# Side-chain changes in a minibinder for a Lentimicrobium fibronectin type-III protein

The starting design was an 81-residue, largely helical minibinder with no reliably modelled position on its target. That target was a fibronectin type-III domain-containing protein from Lentimicrobium sp., possibly a single domain of it. All structures and binding outcomes described here were computed, and none was measured.

Target sequence: MTGKAASLPVIDDVDVVIDGGTATISANITPGNASTIVGLQHGATNEYGTDTRSEESPLSGYETVRDEWEITGLLPGTYHYMIYATNALGTAETEDLTFEII

Starting design: NSVSFAGMEFESLEEFKEFIRAAAKASGKPEEYKEIAEELAELAEKYLSEGLKEEFFEFFAEPRYYDFFMILWRYYRRLRR

This is the structural model for those sequences.
């Protein structure tokens, strides 16, 4: 039953929830039946500056997992992020995404 | 003898090894990643010369090498745009 070929990872259902100076980012990650590294790049510009690997990384198998990141202590402003998931076949990335702290 | 690894393409294994070293140098933290890059270049020679791509990739799942995959990928994207 567990002989499926490996495939590229899939990232979907990206969401962000803002509460004061805290942003909680989450996404569904499907590893593609291969060892998969997952992380978040974020910062005040579209060049980010911080890379935070998910605590459950690396993932394996084909079961979709919801990864979550909490960024606290943010001053008002616009922030950028992108999520990546990579295995030996290649890397899936989101587009550059933003959120605002008011 | 071209090399394809994790969605990146190189004309040779030697080019990939030099790319690993260059990525560390361009990382913004070259002193932090210098030794790691040399280790990964040696591992790349050992594993990719035998076609063992998944085995080489598994090293990036180890804590010592965690951050370096994204260093490689972003540098690749920057140079290949």
């Amino acid at each position: 039953m567990t002989g499926k070929a490996a495939s590229l990872p899939v990232i979907d259902d990206v969401d962000v929830v803002i509460d004061g100076g805290t942003a909680t980012i989450s996404a569904n990650i499907t590893p593609g039946n291969a060892s998969t590294i997952v992380g978040l790049q974020h910062g005040a510009t579209n060049e980010y500056g911080t890379d935070t690997r998910s605590e459950e990384s690396p993932l394996s198998g084909y079961e979709t997992v919801r990864d979550e990141w909490e960024i606290t202590g943010l001053l008002p402003g616009t922030y950028h992020y992108m999520i990546y998931a990579t295995n030996a076949l290649g890397t899936a990335e989101t587009e550059d995404l933003t959120f605002e702290i008011i | 003898n071209s090399v394809s690894f994790a969605g990146m393409e190189f004309e040779s294994l030697e080019e990939f090894k030099e790319f690993i070293r260059a990525a560390a140098k361009a990382s913004g933290k070259p002193e932090e990643y210098k030794e790691i890059a040399e280790e990964l270049a040696e591992l790349a020679e050992k594993y990719l010369s035998e076609g063992l791509k998944e085995e080489f990739f598994e090293f990036f799942a180890e804590p010592r090498y965690y951050d370096f995959f994204m260093i490689l990928w972003r540098y690749y994207r920057r140079l290949r745009r």

Each candidate was made from, and compared with, the parent sequence, meaning the highest-ranked design up to that point. Changed residues always belong to the binder.

## A61L/Y66F

A61L/Y66F left predicted binding about the same. The candidate had a larger aliphatic side chain in helix 3 and lacked a tyrosine hydroxyl in helix 4. It had no dependable placement on the target either, and the parent sequence was retained.

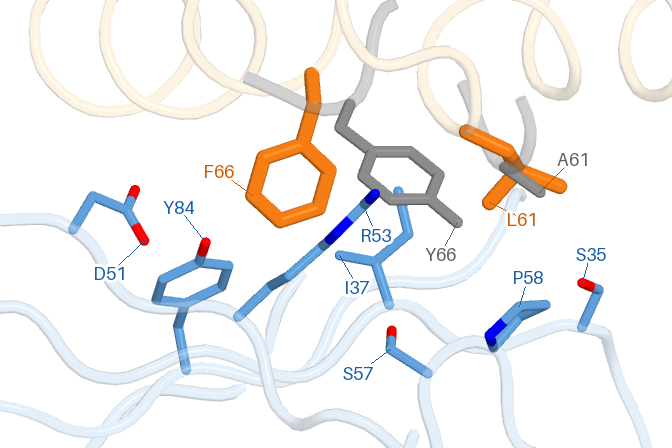
A61L/Y66F near target I37, R53 and P58, with old side chains in gray, new ones in orange and target residues in blue. In every panel, a dashed line is a polar contact in that particular model; the text counts only contacts that most of the models share.

## G7V/E58R

The G7V/E58R candidate scored below the parent sequence. Valine restricted a flexible loop glycine, while arginine reversed a charge in helix 3. Either could have been costly, but there were no trustworthy contacts to tell them apart.

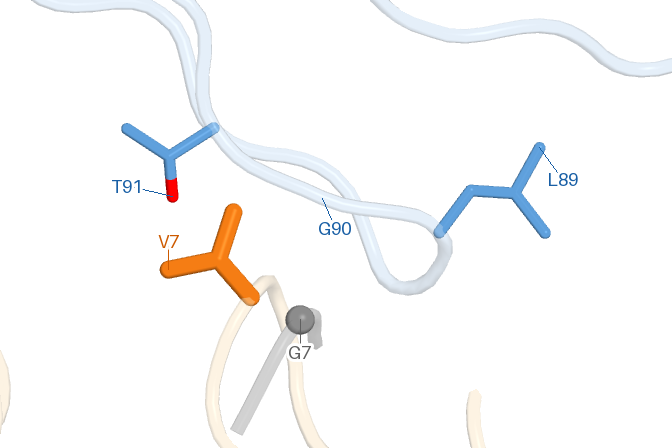
G7V shown with target L89, G90 and T91.

## G7N/M70L

Predicted binding was weaker with G7N/M70L, which put a polar amide in the loop and a branched side chain in helix 4. The binding geometry remained unresolved. Both candidates that replaced G7 had lost ground, although each carried a second change.

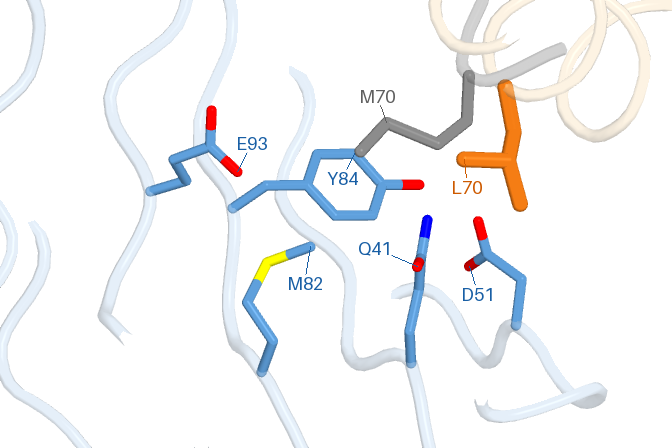
M70L shown with target Q41, D51, M82, Y84 and E93.

## A6M/F57Y

A6M/F57Y was expected to be a weaker binder than the parent sequence. It lengthened a small loop residue and added a hydroxyl to an aromatic ring in helix 3. Crowding or the cost of burying a polar group might have been responsible, though no reliable complex supported either idea.

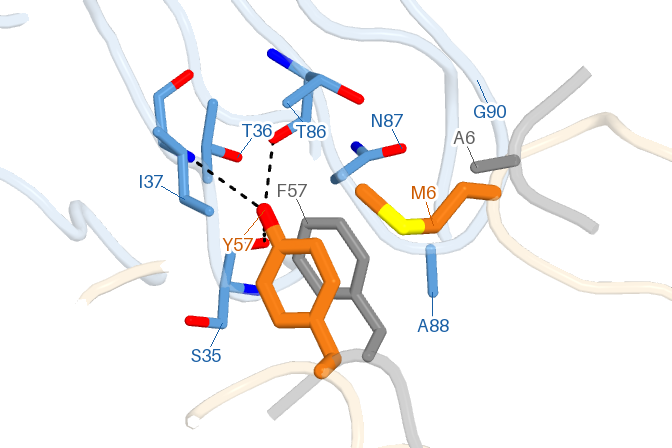
A6M/F57Y with target S35, I37, T86 and A88 among the surrounding residues.

## F57H/F69Q

With F57H/F69Q, the design scored below its parent sequence. Phenylalanines in helices 3 and 4 both became more polar, removing hydrophobic surface that could have served folding or binding. The contacts were too uncertain to say which.

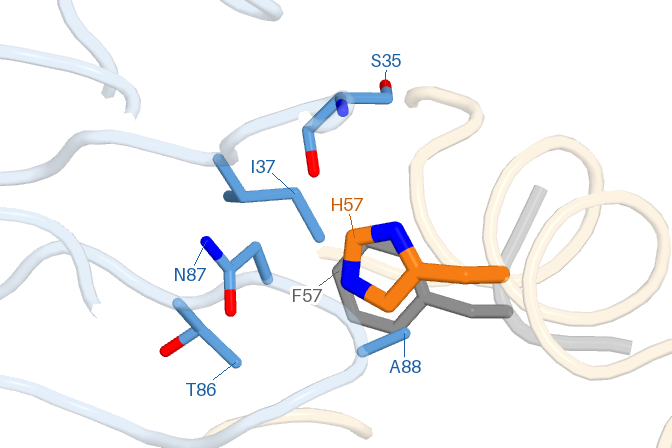
F57H beside target S35, I37, T86, N87 and A88.

## E50D/M70F

E50D/M70F scored roughly level with the parent sequence and was not adopted. Shortening an acidic residue in helix 2 while adding an aromatic ring to helix 4 still left the binder without a settled orientation.

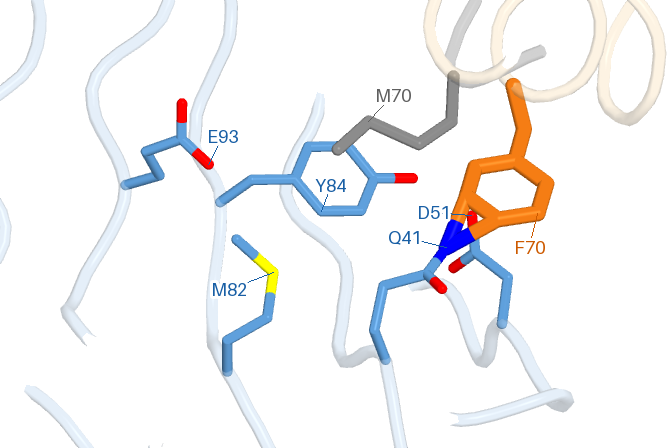
M70F shown with target Q41, D51, M82, Y84 and E93.

## E54L

Predicted binding was essentially unchanged by E54L. Exchanging a negative charge in helix 3 for a hydrophobic group produced no well-defined interface, and the glutamate stayed.

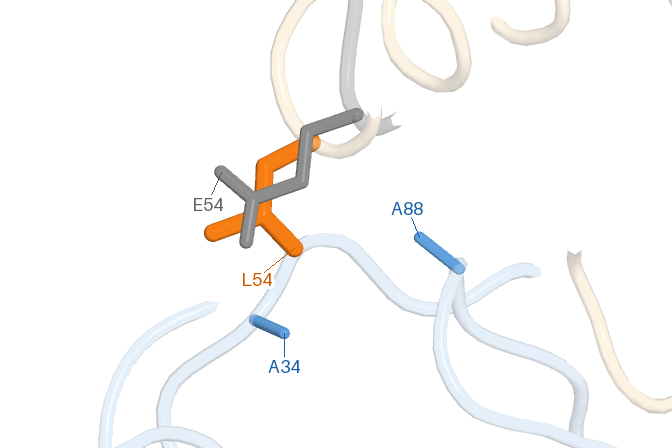
E54L near target A34 and A88.

## M70Q

M70Q was expected to bind about as well as the parent sequence, which was kept. Glutamine is similar in length to methionine but much more polar. The indifference suggested that M70 contributed little while the binder lacked a defined site.

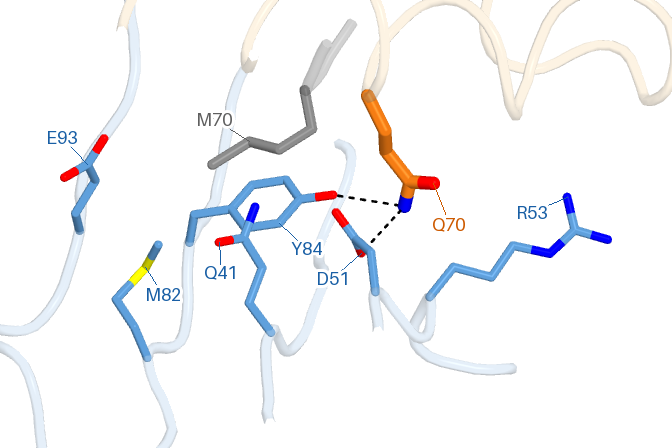
M70Q with neighbouring target residues including D51, R53 and Y84.

## F60D/W73K

The pair F60D/W73K weakened predicted binding. Large aromatic residues in helices 3 and 4 gave way to charged ones, which are costly to bury, and aspartate is also a poor helix former. With the complex still uncertain, these explanations remained conjecture.

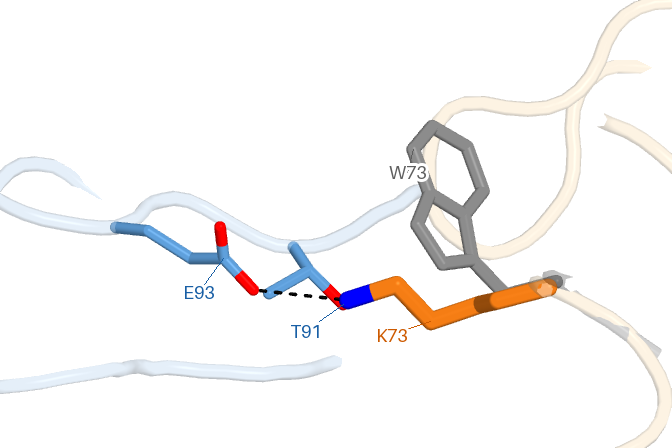
W73K near target T91 and E93, with the old binder superimposed on the new pose.

## A6H/F60M

A6H/F60M also scored below the parent sequence. It placed a bulky polar ring in the loop and exchanged a rigid ring in helix 3 for a flexible chain. No credible contacts emerged to explain the loss.

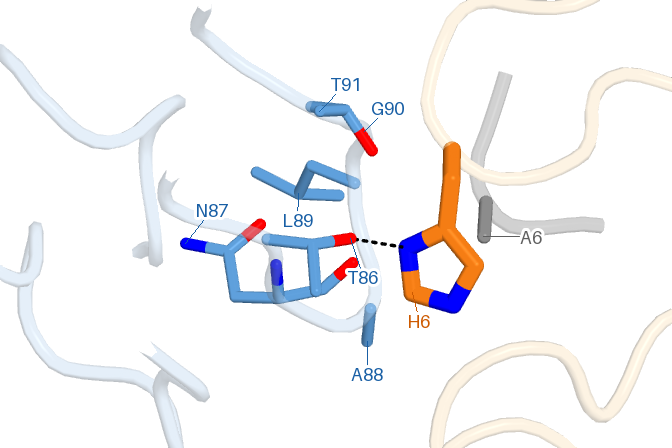
A6H beside the target stretch from T86 to T91.

## F57Y/F69S

The candidate carrying F57Y/F69S was expected to bind more weakly, and its placement was again unreliable. Serine removed most of the hydrophobic bulk at position 69. Every candidate that made F57 more polar had now fallen behind, but always alongside another change. The starting design remained the parent sequence.

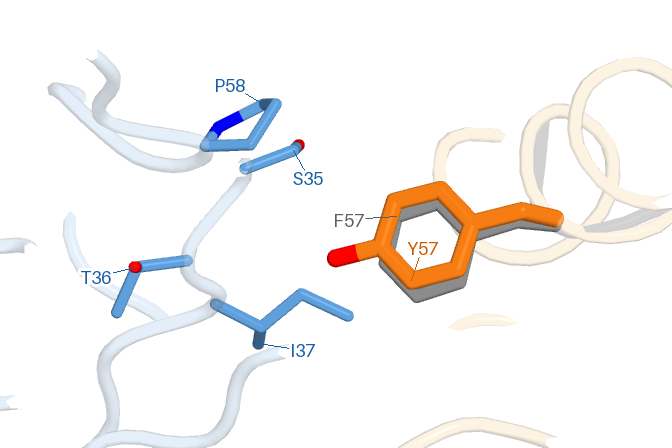
F57Y near target S35, T36, I37 and P58, with the old binder overlaid on the new pose.

## Y66I/M70I

Y66I/M70I gave stronger predicted binding and became the parent sequence. Where the binder had previously had no dependable position, helix 4 now lay against the target's strands. Binder I66 rested on target I37, R53, S57 and P58, while binder I70, one turn along, met target D51, R53 and Y84.

Compact, branched side chains plausibly suited this surface, covering both its hydrophobic residues and the nonpolar portions of its charged ones. Neither isoleucine was introduced alone, so the gain belonged to the pair.

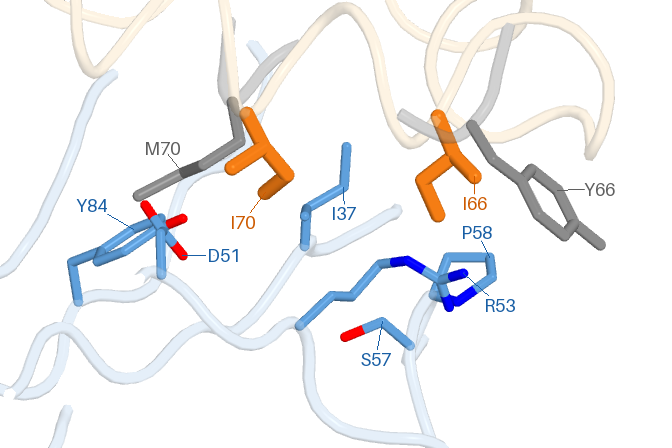
Y66I/M70I with target I37, D51, R53, S57, P58 and Y84, the old binder superimposed on the new pose.

## W73F

Predicted binding was stronger again with W73F, which was carried forward. The tryptophan in helix 4 had contacted target M82, Y84, T91 and E93 and formed a hydrogen bond to T91. Phenylalanine kept only the packing against Y84 and T91.

The design thus improved despite losing contacts and a hydrogen bond. The smaller ring may have let the helix seat more comfortably, but the contacts alone did not account for the gain.

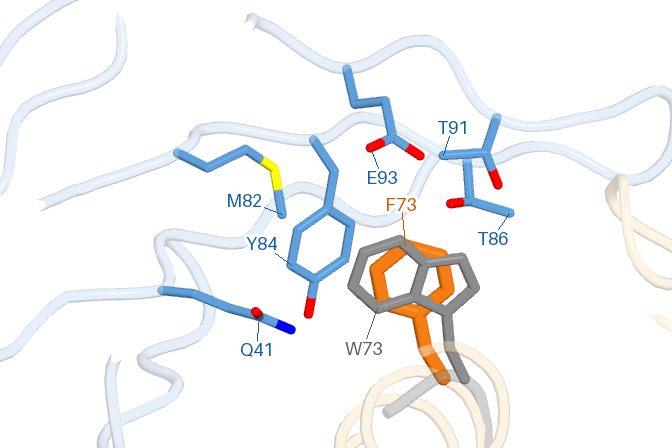
W73F among target Q41, M82, Y84, T86, T91 and E93.

## E62V

E62V scored below the parent sequence and was dropped. Neither residue at this loop position touched the target consistently, so direct contacts offered no explanation. Valine may have been less suited to the turn between helices 3 and 4.

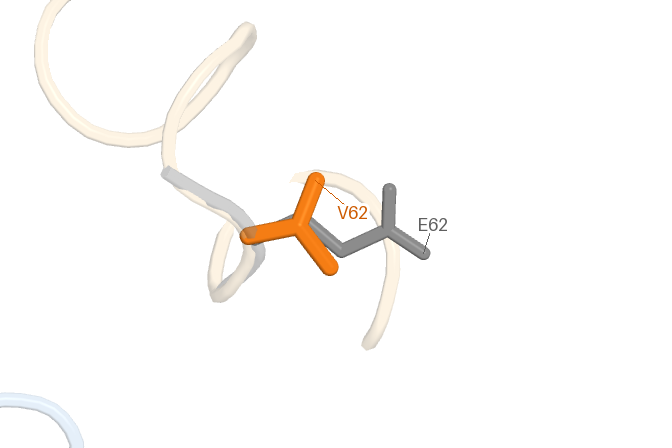
E62V, with no target residue near enough to be drawn.

## A61V/R74M

A61V/R74M was expected to be a stronger binder and replaced the parent sequence. In helix 3, A61 had reached only target P58, whereas valine also met target I37. In helix 4, R74 had merely grazed target Q41, G49 and D51, while methionine settled against Q41. Both changes plausibly improved nonpolar packing, though their contributions were not separated.

Contacts also shifted elsewhere. Binder F5 gained one with target A88 and binder R77 one with target E93, while binder E54 left A88 and binder I66 left target S57.

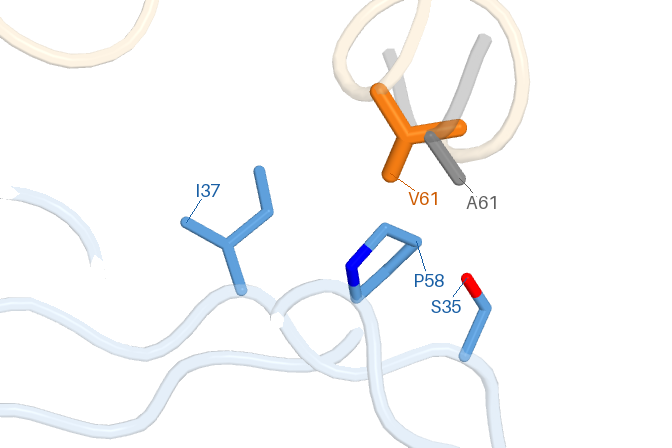
A61V beside target S35, I37 and P58.

## I70P

Predicted binding weakened with I70P, and isoleucine was retained. I70 had lain against target D51 and Y84, but proline kept only D51, and binder R77 lost its packing on target E93. Proline cannot donate a backbone hydrogen bond, so it may have distorted helix 4 as well as uncovering Y84.

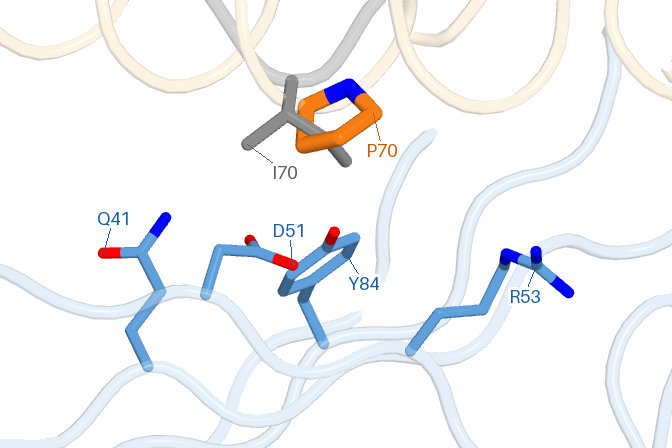
I70P with target Q41, D51, R53 and Y84.

## The resulting design

The best design carried A61V/Y66I/M70I/W73F/R74M. It scored far above the starting design, and its interface was predicted with confidence.

Final sequence: NSVSFAGMEFESLEEFKEFIRAAAKASGKPEEYKEIAEELAELAEKYLSEGLKEEFFEFFVEPRYIDFFIILFMYYRRLRR

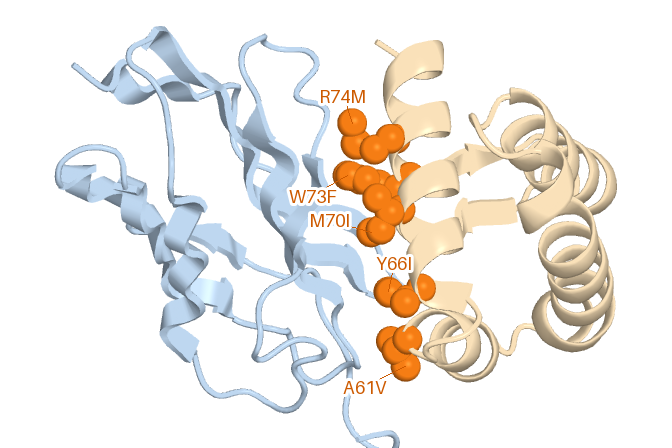
The whole final complex, with the target in pale blue, the binder in pale orange and side chains differing from the start as orange spheres.

## What the predictions favored on this target

The predictions favored a hydrophobic face on helices 3 and 4, gathered around target I37. Binder F57, V61, I66 and F69 all touched that residue, with F57 extending to target S35 and T86 through A88, and F69 to T86. Binder I70 and F73 covered target Y84, and M74 met target Q41. The preferred set comprised compact branched side chains at 61, 66 and 70, phenylalanines at 57, 69 and 73, and methionine at 74. Of the adopted changes, only W73F was tested alone.

Polar contacts bordered this patch. Binder D67 formed a salt bridge with target R53, binder R77 and R81 paired with target E93, and binder E58 hydrogen-bonded to target S35. Next to F5, the backbone of binder A6 made hydrogen bonds to target A88 and T91. These contacts suggested keeping the complementary charges and the shape of that loop.

The predictions argued most directly against proline at 70, valine at 62 and tryptophan in place of phenylalanine at 73. More tentatively, because the evidence came from paired changes without a defined interface, they disfavored larger residues at 6 and 7, replacement of F60, and polar side chains at 57 and 69.